# A minibinder against a Lactococcus Fic family protein

The target was a Fic family protein from Lactococcus.

Target sequence: MLKAIQFASKQEKLSVEIFKEINAQMDSGKLGQPEYPVRLRQNVEISVGDYISPVTVTEAMVQREIDSVVHTDIASGWELYAKLAKLQAFDNGNKRTALIAANLLTGALNKSINKYLIIPTDFRRSQFDTSLIYYYVAYEWDDHLPWDDHLPNVEESLQLFGKFVTEISLSQK

Starting binder sequence: KLKRIIINPFGLETEEDKKLYKLYQKAFYELLKNGKPLTDEEQSYFDKINEMDGTEKVVEDDED

In silico complex, binder last:
């Protein structure tokens, strides 16, 4: 993880190629060495509880998520984190890669801007993970929620995740 | 064949634990969206989940 942070801190802007290299630097390949070429997930299904991710992730899918976030404030950083984490672009290290990418977006890693995104390590981690899972299982329509008619749509679930992470950051001052 | 990676959040193994987690998810959603406090029972389920390993369980299903 330290190597991936050091790599990201030297980059000017997030891209698909930088996102792939961040994952490679987290020892997701062979011991202590990046595995090249870095591969996005192909014919590998990842499920997280009730969420089933696409079995193949393309560079266009990754670039679309990166392009969908145009601002660099903390809220936008958490939006990018959630989008990249949900995509599950790699066989392993998806959340850690997404976190480093989001901290690059905000300028925290490369420009020393005080906009760091930090995942809780205490009892609030389960609430953090659960709020993220709402976004994973969210639907684009509100008409019928398969869970029990109360699951949010995609935009609402992402907003609720952002609200939660902002509130825990304020309480940790 | 298709390789599968199964991530089990919080390492929930029994159907009872999975049901408790779904009830907690509903209650936490109402708390987060509408400010509805957790009942003592709902809080106890969350405390049980927090006392678990808390580690995602990852299983590869590549031998079928």
């Amino acid at each position: 993880m330290l190597k991936a942070i050091q790599f990201a801190s030297k980059q000017e802007k997030l891209s698909v190629e930088i996102f792939k290299e961040i994952n490679a630097q987290m020892d997701s390949g062979k011991l202590g060495q990046p595995e090249y070429p870095v591969r996005l997930r192909q014919n590998v299904e990842i499920s997280v509880g009730d969420y089933i991710s696409p079995v193949t992730v393309t560079e266009a899918m990754v670039q679309r998520e990166i392009d969908s976030v145009v601002h660099t404030d903390i809220a936008s950083g958490w939006e990018l984190y959630a989008k990249l984490a949900k995509l599950q672009a790699f066989d392993n290290g998806n959340k850690r890669t997404a976190l480093i990418a989001a901290n690059l977006l905000t300028g925290a890693l490369n420009k020393s801007i005080n906009k760091y995104l930090i995942i809780p390590t205490d009892f609030r981690r389960s609430q953090f993970d659960t709020s993220l899972i709402y976004y994973y299982v969210a639907y684009e329509w509100d008409d019928h929620l398969p869970w029990d008619d109360h699951l949010p749509n995609v935009e609402e679930s992402l907003q609720l995740f952002g609200k939660f992470v902002t509130e825990i950051s304020l309480s940790q001052k | 064949k298709l390789k599968r990676i199964i991530i089990n959040p919080f390492g929930l193994e029994t159907e009872e634990d999975k049901k408790l987690y779904k009830l907690y998810q509903k209650a936490f959603y109402e708390l987060l969206k509408n400010g509805k406090p957790l009942t003592d029972e709902e809080q106890s389920y969350f405390d049980k989940i927090n006392e678990m390993d808390g580690t995602e369980k990852v299983v590869e299903d590549d031998e079928d």

Every structure and binding outcome here is a prediction from modelling, not a measurement.

## The binder's first helix

The first variant, Q25L, scored below the starting design, which remained the reference. Binder Q25 had rested against target Y134 and W147, with a backbone hydrogen bond to Y134. Leucine has similar bulk but no amide, so side-chain polarity may have mattered, although the variant could not be placed reliably on the target.

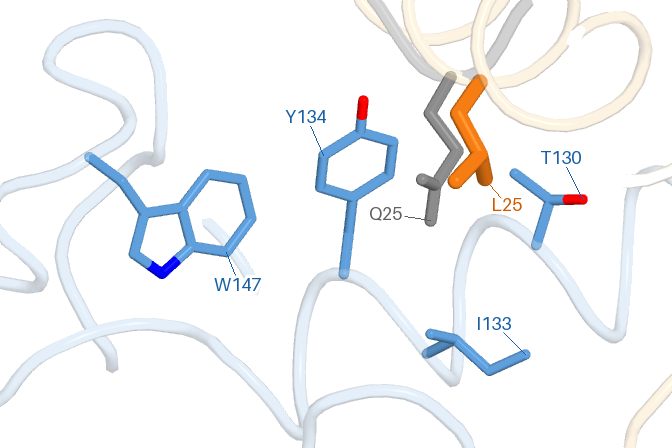
Q25L near target T130, I133, Y134 and W147, with the old side chain gray, the new one orange and target residues blue. Dashes in these pictures mark polar contacts in a single prediction; some don't hold up in repeat predictions, and the text doesn't count them.

Y21S was predicted to destabilize the complex. The binder's tyrosine had formed a hydrogen bond to target T130, and no dependable binding geometry emerged without it. Serine kept a hydroxyl, but probably held it too close to the helix to reach the same partner.

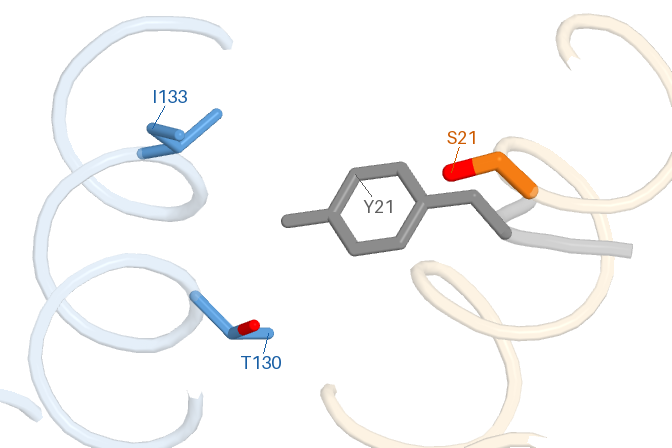
Y21S beside target T130 and I133.

At the same position, Y21D also scored below the reference, leaving its contacts uncertain. Aspartate can accept hydrogen bonds, but it is short and its charge is costly to bury. Together, the two changes suggested that contact with target T130 depended on tyrosine's reach or ring as well as its polarity.

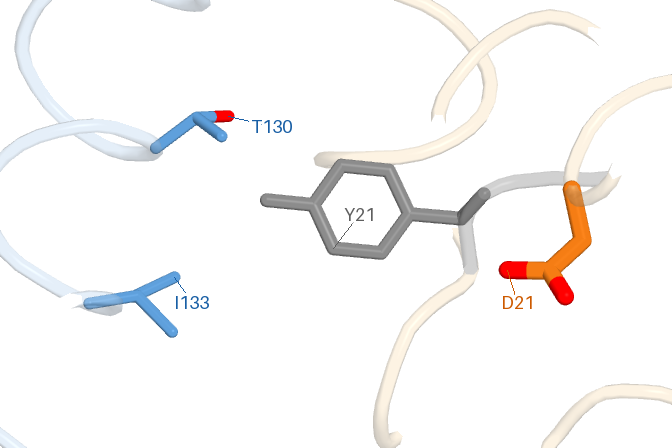
Y21D laid onto the reference pose, with target T130 and I133.

Y29I scored above the reference and replaced it. The tyrosine had lain against target Y134, P152 and L160, with hydrogen bonds to Y134, E156 and the backbone of H150. Isoleucine gave up those bonds and nestled against target S131, Y134 and P152. Nearby, binder Q25 gained a hydrogen bond to the target T130 backbone and binder K33 met target P152, while binder L32 lost its backbone bond to target K163. A compact hydrophobic side chain may have let the helix settle more favorably.

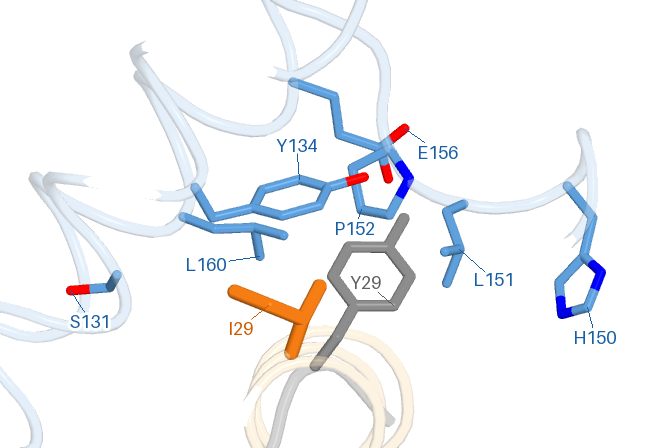
Y29I among target S131, Y134, H150, L151, P152, E156 and L160.

With F28P, the design scored far below the new reference. The binder's phenyl ring had sat against target Q127, T130 and F164, and the variant had no trustworthy placement. Proline removes both the ring and a backbone hydrogen-bond donor, so it probably disturbed the helix as well as the packing.

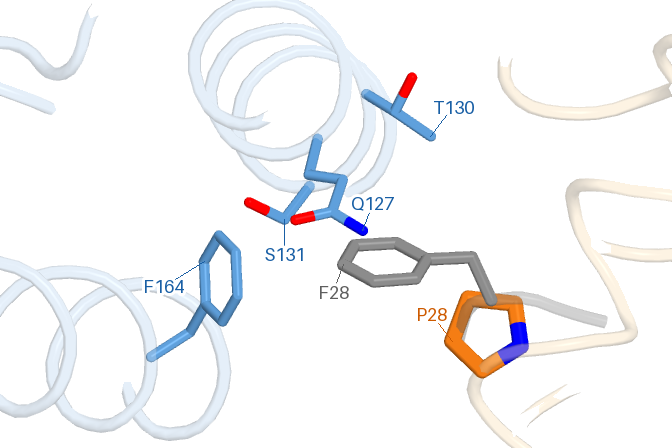
F28P superimposed on the reference pose, with target Q127, T130, S131 and F164.

Y24K was predicted to stabilize the complex and was carried forward with Y29I. The tyrosine had touched target T130, whereas lysine found no lasting partner. Binder L32 and K33 gained contact with target L160, and L32 recovered its backbone bond to target K163. Meanwhile, binder I29 left target S131 and P152, and binder K33 also left P152. The benefit therefore seemed indirect, perhaps arising from a shift in how the helix was seated.

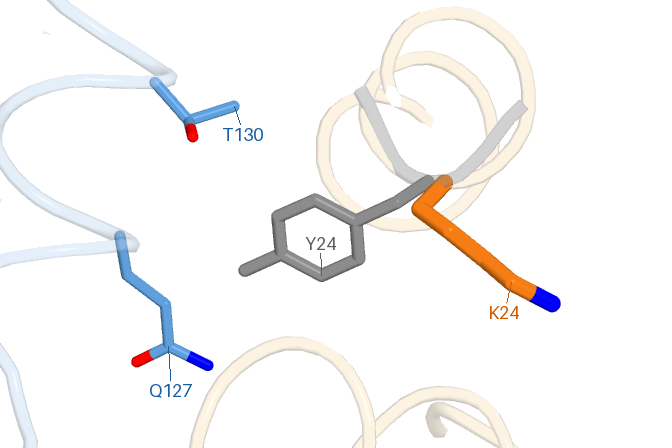
Y24K near target Q127 and T130.

## The amino-terminal strand and the helical faces

I6R scored far below the reference. Binder I6 had only grazed target S47, but lay between I5 and I7, whose backbones paired with a target strand. Exchanging a strand-favoring, β-branched residue for a flexible, charged one may have loosened that pairing. The variant gave no reliable pose, and the light original contact did not explain so large an effect.

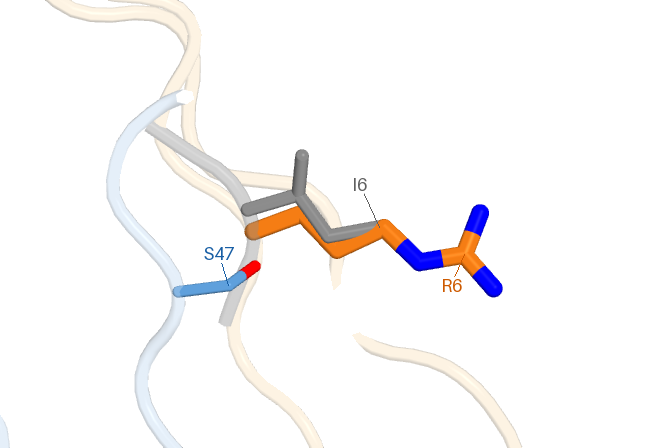
I6R next to target S47.

N50D, in the binder's second helix, was predicted to destabilize the complex severely. Asparagine had hydrogen-bonded to the backbone of target D122, R125 and S126 while touching F123 and S126. Aspartate has nearly the same shape but lacks the amide donor, and its negative charge was plausibly unwelcome near backbone carbonyls and target D122. Its own contacts could not be assigned.

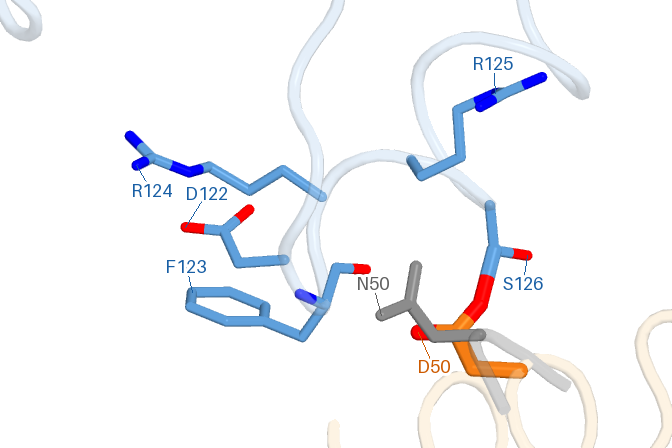
N50D alongside target D122, F123, R124, R125 and S126.

The double change I5T+L32I scored far below the reference, with no convincing bound arrangement. Binder I5 had packed against target V44, I46 and D91 and paired with the backbone of E45 and S47. Binder L32 had met target L160 and F164, with a backbone bond to K163. Threonine added polarity to a largely hydrophobic contact, and isoleucine added β-branching within a helix. Either or both could have been responsible.

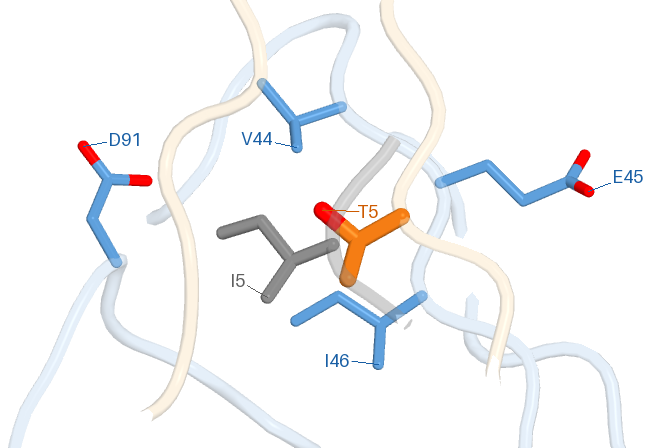
I5T with target V44, E45, I46 and D91.

Strong destabilization was also predicted for F46Y. From the second helix, binder F46 had pressed against target S126, Q127 and T130, with a backbone hydrogen bond to S126. Tyrosine adds only a hydroxyl, which may have lacked room or a bonding partner, though the model was too uncertain to show this.

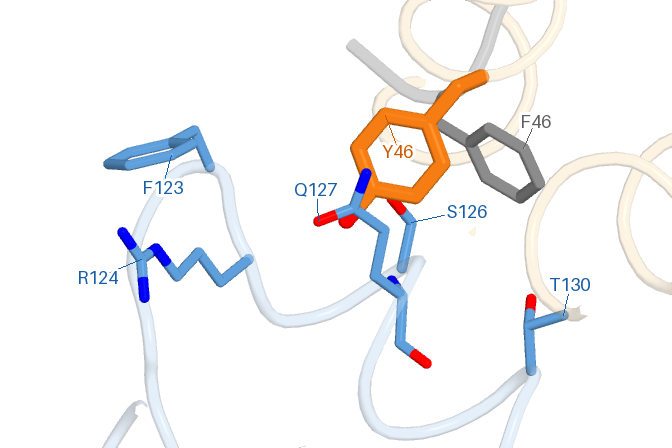
F46Y laid onto the reference pose, with target F123, R124, S126, Q127 and T130.

L2I+K3R scored far below the reference. Binder L2 had leaned on target N43 and V55. Binder K3 had paired with the backbone of target N43 and E45, touched V44 and formed a salt bridge with D91. The changes preserved hydrophobicity and charge, yet the variant lacked a well-defined pose. Side-chain shape may have mattered, but the two effects could not be separated.

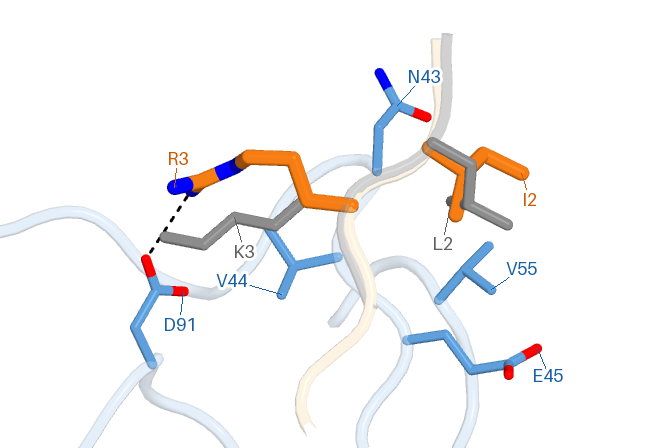
L2I+K3R near target N43, V44, E45, V55 and D91.

## Around target F123 and R125

L31H+N50A scored above the reference, and both changes were kept. Binder position 31 made no persistent target contact as either leucine or histidine. Binder A50 still touched target F123 and retained a backbone bond to R125, but gave up asparagine's other hydrogen bonds and its packing against S126. Those contacts were evidently dispensable in this variant. A small, neutral, helix-favoring residue may have suited the site, although neither change could be credited alone.

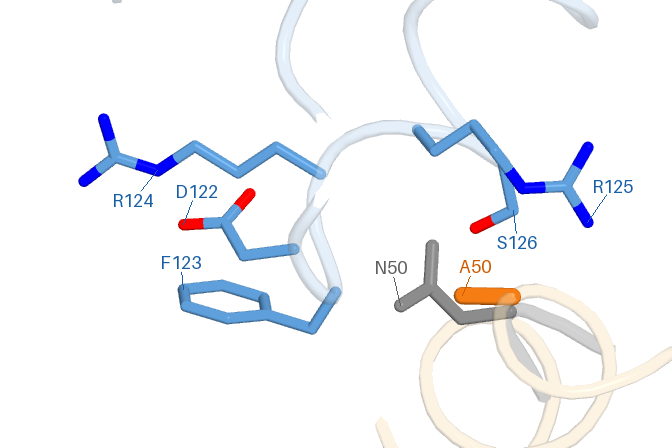
N50A alongside target D122, F123, R124, R125 and S126.

Relative to this new reference, K22Y+A50L was predicted to destabilize the complex. The salt bridge from binder K22 to target D50 became a tyrosine hydrogen bond. Binder L50 packed against target F123 and R125 but lacked alanine's backbone bond to R125. Elsewhere, binder Q43 gained a hydrogen bond to target Q127, and binder Q25 lost its bond to target T130. The missing charge pair, the added bulk at position 50 or both may have carried the cost.

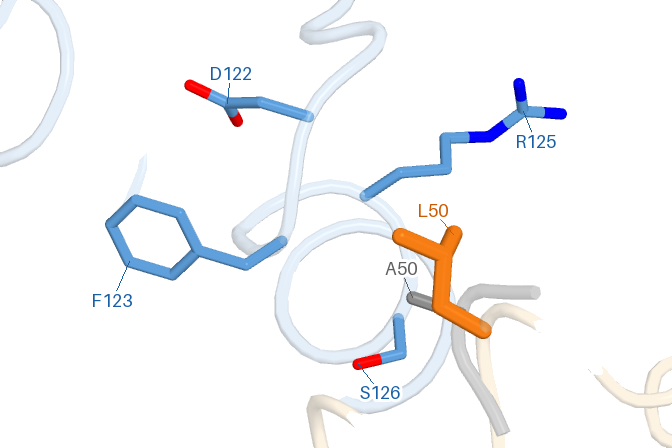
A50L with target D122, F123, R125 and S126.

M52K scored about level with the reference and was not adopted. This binder loop residue kept its backbone hydrogen bond to target R125, consistent with a contact that depended little on the side chain. The bond from binder Q25 to the target T130 backbone disappeared without an evident penalty.

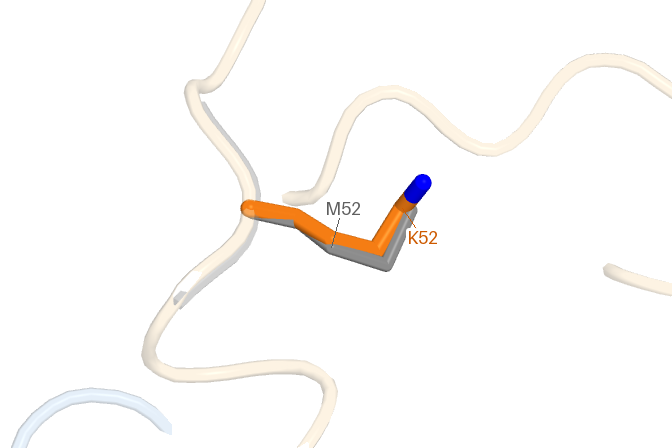
M52K, with no target residue close enough to be drawn.

## The loop after the strand and the adjoining helix

F10S scored far below the reference. The binder's ring had covered target R125, S126 and D129, whereas serine made no sustained contact, and binder F28 also lost touch with target S131. Even polar residues offer carbon surfaces for packing, and serine was probably too small to cover them.

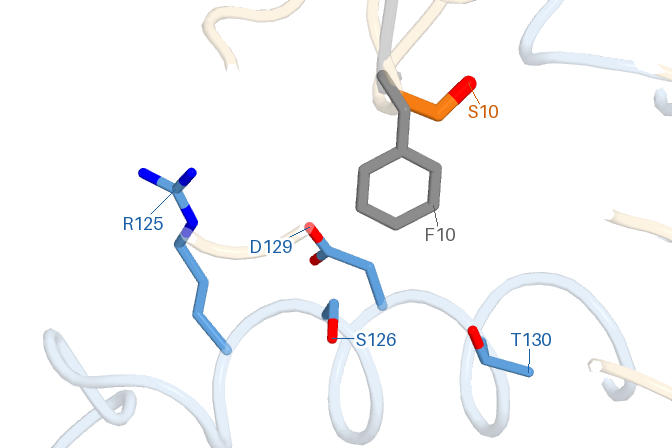
F10S facing target R125, S126, D129 and T130.

D17E left the predicted stability essentially unchanged, so the reference stood. Neither acid engaged the target steadily from this position in the binder's first helix. An extra methylene with the same charge presumably had little to alter.

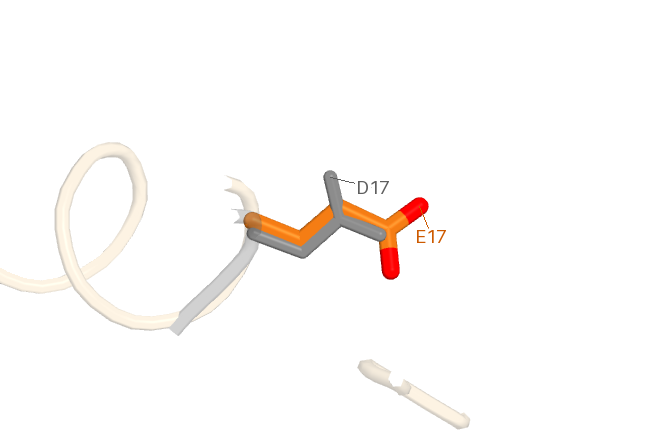
D17E, with no target residue near enough to appear.

Q25N was predicted to destabilize the complex greatly. Asparagine still touched target T130 but no longer hydrogen-bonded to its backbone, and binder I7 lost contact with target I46. Taken with Q25L, this suggested that both glutamine's length and its amide mattered. The missing bond was an incomplete explanation, however, because M52K had shed it at no apparent cost.

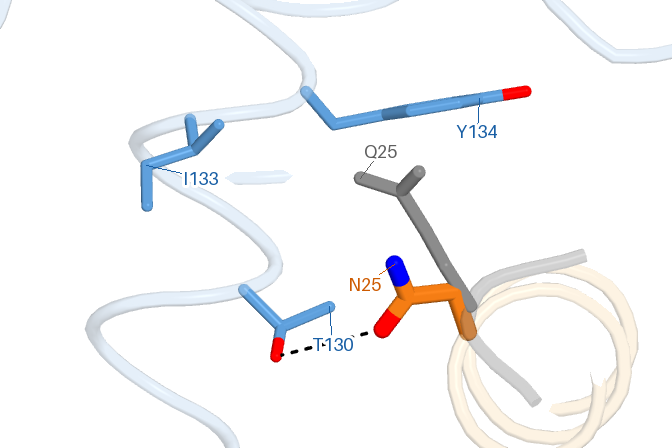
Q25N beside target T130, I133 and Y134.

## The interface as a whole

The best design carried Y24K+Y29I+L31H+N50A. It scored far above the starting design, and its interface was modelled with confidence.

Final binder sequence: KLKRIIINPFGLETEEDKKLYKLKQKAFIEHLKNGKPLTDEEQSYFDKIAEMDGTEKVVEDDED

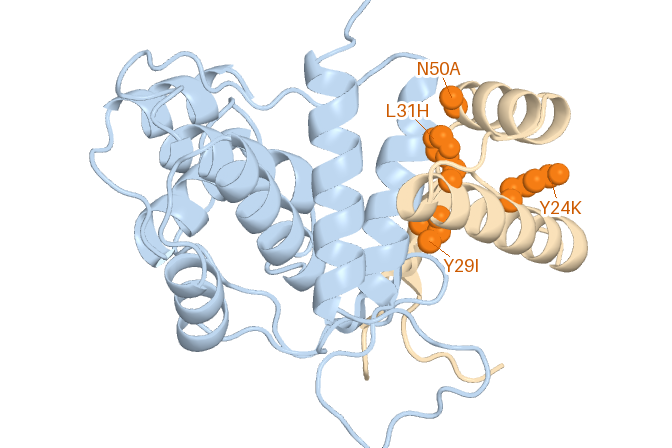
The final complex, with the target pale blue, the binder pale orange and side chains that differ from the start as orange spheres.

The predictions favored a binder strand paired with target E45, S47 and G49, with hydrophobic binder I5 and I7 covering target V44, I46 and V48. Binder lysines at 3, 22 and 33 met target D91, D50 and E156, respectively. Against the target helix spanning R125 to Y134, the preferred binder residues were aromatic F10, Y21, F28 and F46, glutamine at 25 and compact isoleucine at 29. Binder L32 extended this surface to target L160 and F164. Lysine was favored over tyrosine at binder position 24, and small, neutral alanine at 50 was favored in combination with H31.

On the binder, the predictions argued against shrinking the rings at 10 and 21, shortening Q25 or removing its amide, and introducing arginine at 6, proline at 28, a hydroxyl at 46 or a negative charge at 50. Every variant that altered the amino-terminal strand scored far below its reference, whereas the changes tried at 17 and 52 made little difference.